Mutations in a minibinder against ribosomal protein bS18 alanine N-acetyltransferase

The target is [ribosomal protein bS18]-alanine N-acetyltransferase from Bacillota.

Target sequence: MNLLIRKMNEEDIEAVTALEAASFTTPWSKDAFTSSLKDSNYRFYVAYDGDIHIGTVGFTLTKPEADISNVCVSTSYRRQGIAYKLLAYGMEDTSKEGITDFTLEVREGNKSAIGLYEKLGFESAGIRKNFYSNPVENALIMWKK

Starting binder sequence: MSREERKAILRELVKEIVRRVAEAKDYEEFRRIFHEALDEIWEEYPLDKETFLELKRLARRAIRKKLQ

Here is the predicted structure of the unmutated complex.
């Protein structure tokens, strides 16, 4: 694998939109990603294997806090540490801008994702009941401070 | 819920969050009040996830403008 991780730019929009649509029930649109690249409060990071887009992560900045969203890795590339590396890269990069605290929501039953976030230093901080649908499920609120 | 009704509810909830955080004396209290307000709103209002996430984004934007 020839792994590259970097900030998203306009050339990535088609690939990012495609992975988003394949990964989430209510995906961001192409226009939403386009608009976000012009908004100084969003940071998106992309992972590639050569020319193949394989992962995306989004950060919404409210200094010194950031919300993490849109975390996805192509199904063919899962369990290879790509999500960890992508998140760590984005957290380090946003930290250079004064971000010290990160938060996210995750399905309470998603043990794989929870374990990943714990390895990154996140801890459980509460629950939002019935936050997710299809199926209905609680969100676990996690923070890294 | 219509788009216009959603916008009106979001504006009122953002105002409530801003009003509550205005009482904070330092960053740690500000953070606590902000996130407690979001948790309470989720429990008290019949918002779907997308609307709640929009509320959070709008509230964060409003807070950034207030701190300028």
């Amino acid at each position: 694998m020839n792994l590259l991780i970097r900030k998203m730019n306009e050339e990535d929009i088609e690939a990012v939109t495609a992975l988003e649509a394949a990964s989430f029930t209510t995906p961001w649109s192409k226009d939403a990603f386009t608009s976000s690249l012009k908004d100084s409060n969003y940071r998106f990071y992309v992972a590639y294997d050569g020319d193949i887009h394989i992962g995306t992560v989004g950060f919404t900045l409210t200094k010194p806090e950031a919300d993490i969203s849109n975390v996805c890795v192509s199904t063919s590339y899962r369990r290879q540490g790509i999500a960890y590396k992508l998140l760590a890269y984005g957290m380090e990069d946003t930290s250079k801008e004064g971000i010290t605290d990160f938060t996210l929501e995750v399905r309470e039953g998603n043990k794989s994702a929870i374990g990943l976030y714990e390895k990154l230093g996140f801890e459980s901080a509460g629950i939002r009941k019935n936050f997710y649908s299809n199926p209905v499920e609680n969100a676990l609120i996690m923070w890294k401070k | 819920m219509s788009r216009e009704e959603r916008k009106a509810i979001l504006r009122e909830l953002v105002k409530e969050i801003v009003r509550r955080v205005a009482e904070a004396k330092d960053y740690e209290e500000f953070r606590r009040i902000f996130h407690e307000a979001l948790d309470e709103i989720w429990e008290e209002y019949p918002l779907d996830k997308e609307t709640f996430l929009e509320l959070k984004r709008l509230a964060r934007r409003a807070i950034r403008k207030k701190l300028q």

All structures and outcomes here are computed, so each verdict reflects a predicted interface and not a measured affinity.

1. F52I, in helix 3 of the binder, is predicted to impair binding severely. In the starting design, which serves as the first parent, F52 lies against target residues R128 and F131. With isoleucine there, the binder can no longer be placed on the target with confidence. A flat aromatic ring can stack with both a guanidinium group and another ring, and a shorter, branched side chain probably cannot take its place despite being hydrophobic. F52 is retained.

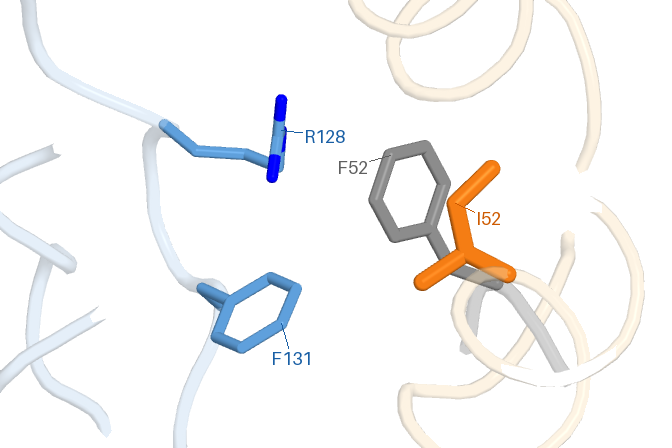
The F52I site beside target R128 and F131, with the old side chain in gray, the new one in orange and target residues in blue. Throughout, dashed lines are the polar contacts of just the one model drawn; the description keeps to bonds found in a majority of the models.

2. With K49Q, also in helix 3, the modelled interface improves. Lysine and glutamine both rest against target F131 and Y132, so the mutation removes a charge without changing partners. Elsewhere, binder Y27 gains packing against target E65 and D101, and binder R31 settles against target W143 while losing its salt bridge to E65. Binder E50 and R64 loosen their packing on target T26 and T62, respectively. A neutral amide may suit the aromatic patch better, although the gain could also come from these wider adjustments. This mutant becomes the parent.

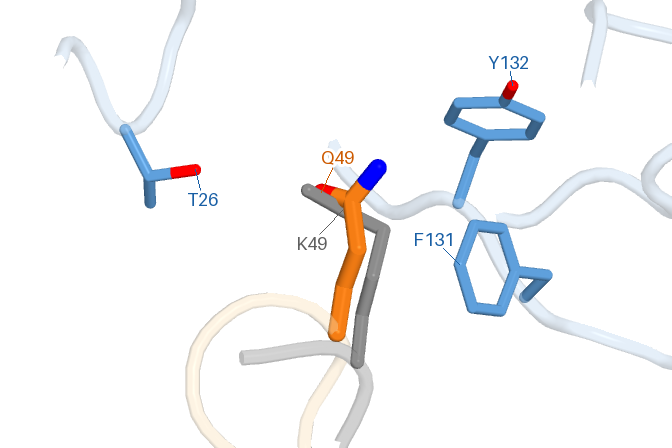
The K49Q site, with target T26, F131 and Y132.

3. E43Q, in helix 2, leaves the ranking essentially unchanged. The glutamate only grazes target K129, and the glutamine makes no persistent contact with the target. Although an acid near a lysine suggests an ion pair, the charge seems to contribute little here. The parent keeps E43.

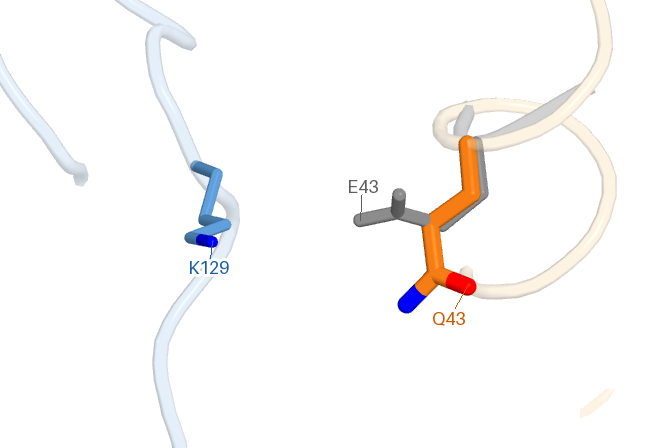
The E43Q site near target K129.

4. E43P ranks far worse than the parent, and the complex has no reliably predicted arrangement. Losing the faint contact with target K129 is an unlikely cause, since glutamine loses it harmlessly. Proline lacks a backbone amide hydrogen and restricts the chain's geometry, so it probably distorts helix 2 next to binder W42, which lies against target R128 and F131. The mutation is discarded.

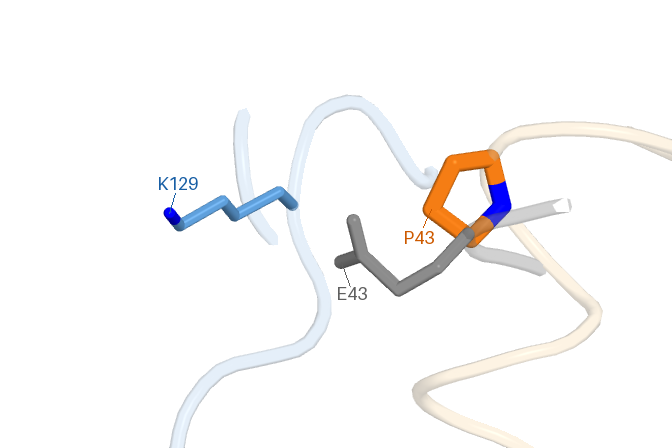
The E43P site near target K129.

5. The modelled interface deteriorates with R61Q in helix 3. The arginine makes only a glancing contact with target D39, and the glutamine has no lasting partner. Binder R31 gains packing against target E65, but packing is lost between binder Y27 and target D101, binder R31 and target W143, and binder R60 and target E65. Attraction between the arginine and the aspartate may matter more than their slight contact implies. R61 stays.

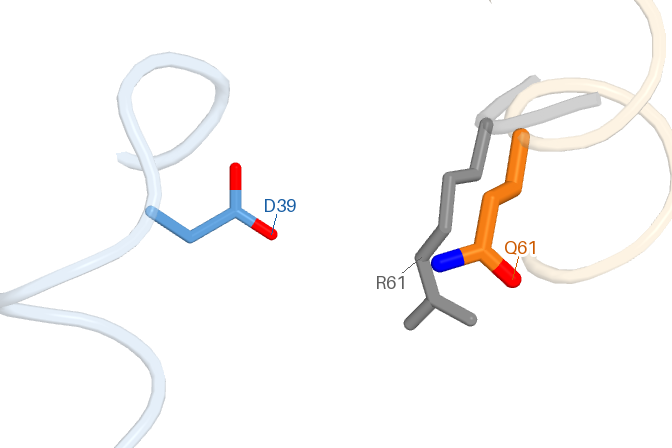
The R61Q site near target D39.

6. E50Q, in helix 3, has no appreciable effect on predicted binding. The parent's glutamate just reaches target T26, whereas the glutamine packs against it. The closer contact brings no evident benefit, and the negative charge appears dispensable beside this uncharged loop residue. The mutation is not carried forward.

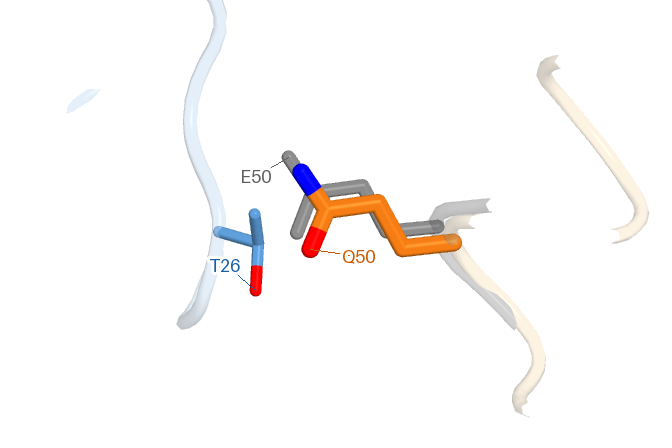
The E50Q site beside target T26.

7. R64S, late in helix 3, is predicted to improve binding greatly. The arginine hydrogen-bonds to target N41 and T62 and to the backbone of target L61, and it also packs against N41. Serine keeps only the bond to the L61 backbone. Meanwhile, new packing appears between binder F30 and target T62, binder E50 and target T26, and binder K56 and target D67. Binder R31 and R60 lose packing against target K145 and T62, respectively. A plausible reading is that the small side chain lets the helix seat better against the target's strand while still satisfying its backbone, an advantage that outweighs the arginine's extra bonds. This mutant is the new parent.

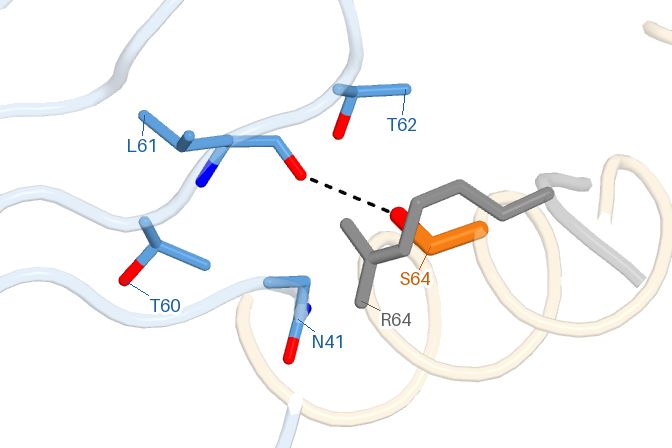
The R64S site, with target N41, T60, L61 and T62.

8. The triple mutant F30Y, F34H, W42D, altered entirely in helix 2, ranks far worse. Binder F30 packs against target T62, whereas the tyrosine hydrogen-bonds to the backbone of target K63. Position 34 only brushes target E65 with either side chain. W42 covers target R128 and F131 and hydrogen-bonds to the backbone of K129; the aspartate contacts only R128, with which it forms a salt bridge. Binder Y27 also loses its hydrogen bonds to target E65 and D101, although binder R31 regains a salt bridge to E65. Removal of the indole is a likely source of harm, since an ion pair cannot replace its broad surface, but the three mutations are not tested separately. None is kept.

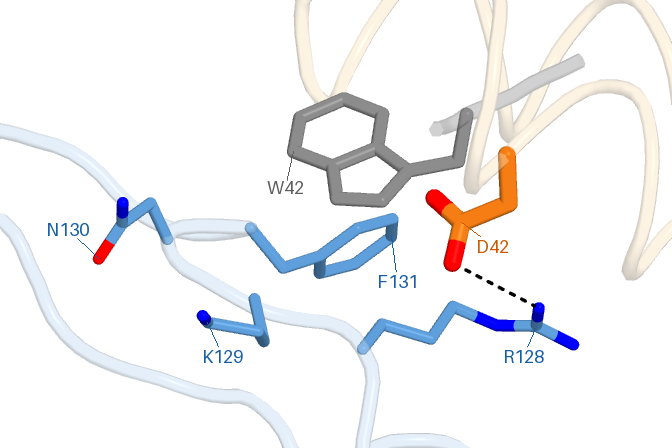
The W42D site, with target R128, K129, N130 and F131.

9. With R60L, in helix 3, the modelled interface deteriorates sharply. Binder R60 forms salt bridges with target E65 and D67, hydrogen-bonds to target T62 and lies against target T60. Leucine packs against both threonines, and its backbone hydrogen-bonds to T62, but it offers nothing to the acids. The packing of binder F30 on target T62 and the bond from binder S64 to the target L61 backbone also disappear. This acidic patch appears to need a long, positively charged partner, and R60 is retained.

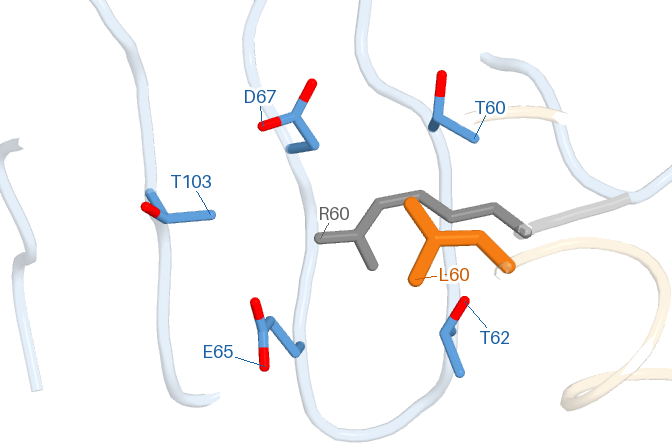
The R60L site, with target T60, T62, E65, D67 and T103.

10. F30W, in helix 2, ranks about level with the parent. The phenylalanine lies against target T62, and the larger tryptophan keeps that contact while extending to target E65. There seems to be room for a bigger ring but no clear reward for it. The parent keeps F30.

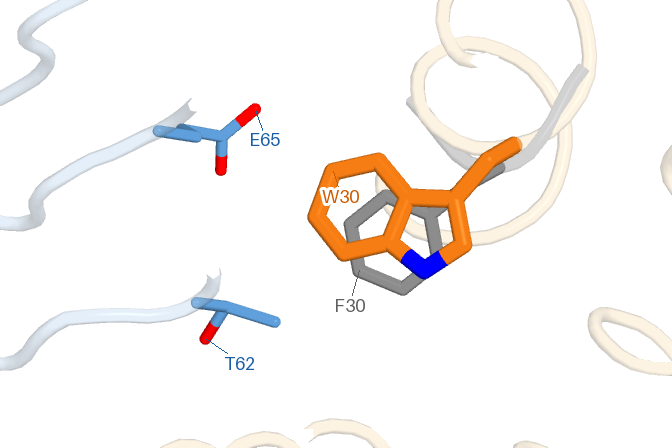
The F30W site beside target T62 and E65.

11. R61M is predicted to impair binding. In the current parent, binder R61 forms a salt bridge with target D39. Methionine packs against target D39 and N41 but cannot pair with the charge. Since both a polar and a nonpolar neutral replacement rank worse, the positive charge is probably what this position contributes. R61 again stays.

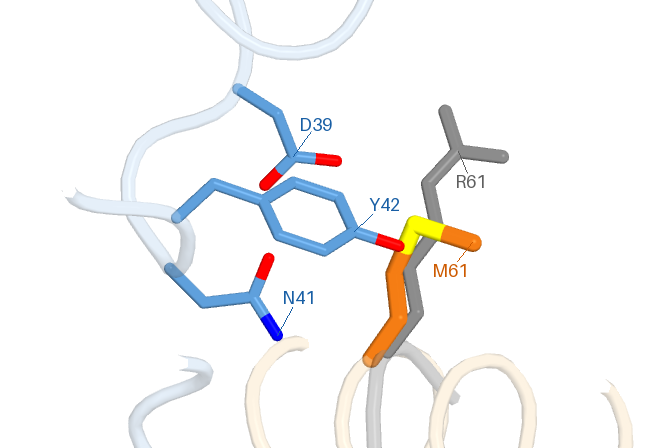
The R61M site, with target D39, N41 and Y42.

12. R31S, in helix 2, makes little difference to the ranking. The arginine forms a salt bridge with target D101 and rests against target W143, but it also sits near the like charge of target K145. Serine gives up all of this for a hydrogen bond to target E65, while binder R60 regains packing against target T62. The losses may be balanced by these new contacts and by relief of the repulsion. The parent is unchanged.

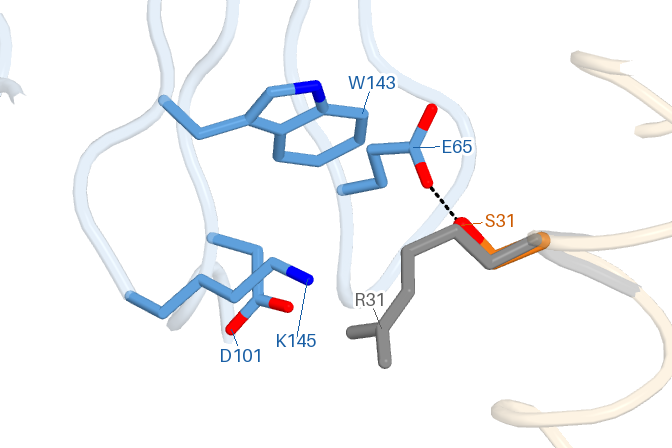
The R31S site, with target E65, D101, W143 and K145.

13. The modelled interface is about as good with E50D as without it. The glutamate now packs against target T26, and the shorter aspartate does so too while adding a hydrogen bond. Such a bond may gain little if it merely replaces one to water. As with glutamine, this helix 3 position proves tolerant, and E50 remains.

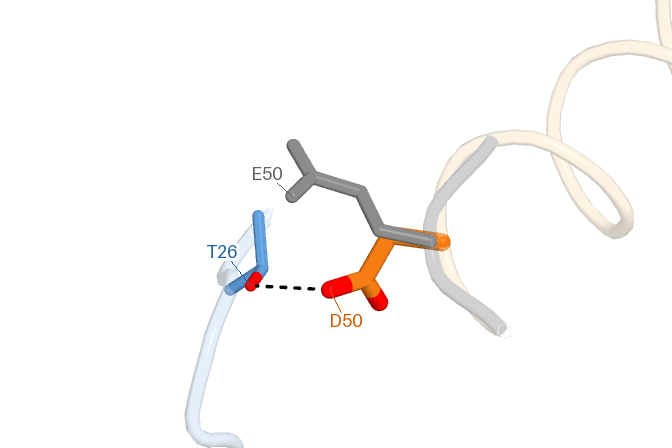
The E50D site beside target T26.

14. E43D neither improves nor impairs predicted binding to any clear degree. Shortening the side chain preserves its charge but removes the marginal contact with target K129. This agrees with the glutamine result and supports the inference that proline does its damage through the backbone. The mutation is not adopted.

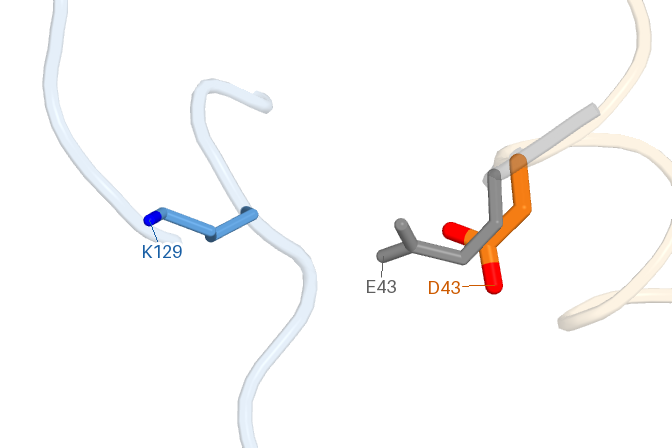
The E43D site near target K129.

15. Combining R31S and E36A in helix 2 with L67R at the end of helix 3 improves the modelled interface. S31 again hydrogen-bonds to target E65, in place of the arginine's contacts with target D101 and W143 and its proximity to K145. Binder position 36 has no persistent target contact as either glutamate or alanine. L67 likewise has none, but the arginine reaches the backbone of target K63 and hydrogen-bonds to it. Because R31S alone is neutral in the same parent, the gain probably requires at least one of the other mutations. The new backbone bond is a reasonable candidate, though its effect is not isolated. All three mutations pass into the new parent.

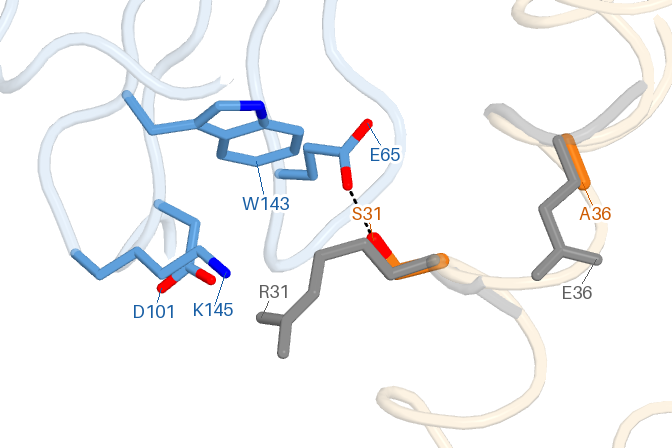
The R31S and E36A sites, with target E65, D101, W143 and K145.

16. The mutant carrying L38Y in helix 2 and Q49P and L53V in helix 3 ranks far worse. Binder position 38 has only slight contact with target R128 before and after. Q49 lies against target F131 and Y132, whereas proline keeps only F131, and shortening L53 to valine nearly removes its own contact with F131. Binder R57 leaves target Y42 and hydrogen-bonds to target S69 and N70. Binder K56 loses packing against target D67, while binder R60 gains it against target E65. Thinner coverage of the aromatic loop may explain the decline, as may a proline in the helix or crowding by the tyrosine, and these effects cannot be separated. The parent stands.

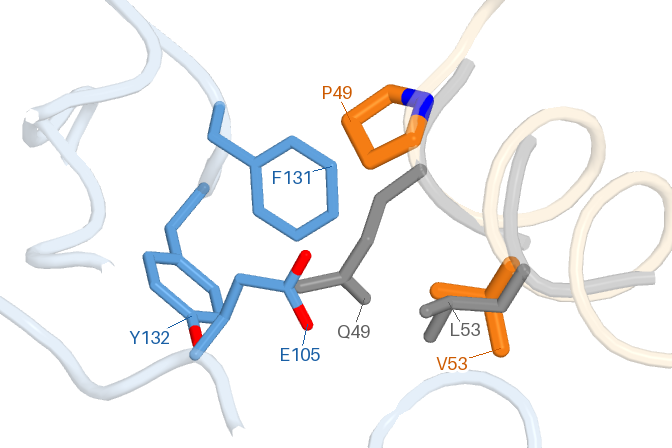
The Q49P and L53V sites, with target E105, F131 and Y132.

The best design overall is mutant 15, which carries R31S, E36A, K49Q, R64S and L67R. It ranks far better than the starting design, and its interface is predicted with confidence.

Final binder sequence: MSREERKAILRELVKEIVRRVAEAKDYEEFSRIFHAALDEIWEEYPLDQETFLELKRLARRAISKKRQ

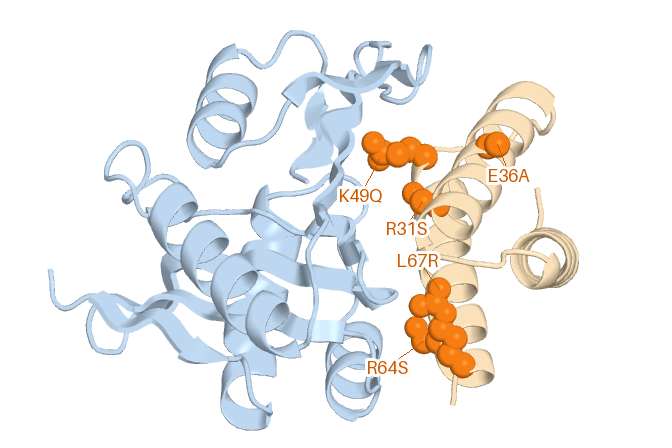
The final complex, with the target in pale blue, the binder in pale orange and the side chains that differ from the start as orange spheres.

Around target R128, F131 and Y132, the predictions favor broad, uncharged side chains: aromatic rings at binder positions 42 and 52, leucine at 53 and glutamine over lysine at 49. The evidence is direct for positions 49 and 52, whereas 42 and 53 are changed only in combination with others. Opposite the target's acids, they favor arginine at binder position 60, pairing with E65 and D67, and at 61, pairing with target D39. Beside the target's L61 to K63 segment, they favor a small serine at 64 and are compatible with arginine at 67, each bonding to the backbone.

Several other binder residues support the modelled interface but are never mutated. Y27 hydrogen-bonds to target E65 and D101, H35 contacts target E65 and W143, D39 pairs with target R128, and K56 pairs with target D67 and E105. R57 rests on target W28 and Y42, and I63 on target T62. There is more latitude at binder position 30, which accepts phenylalanine or tryptophan, at 31, which accepts arginine or serine, and at 43 and 50, which tolerate conservative polar changes.

The predictions argue against proline at binder position 43, loss of the ring at 52, neutral side chains at 60 or 61, and a bulky arginine at 64. More tentatively, they disfavor any thinning of the binder's coverage of target F131.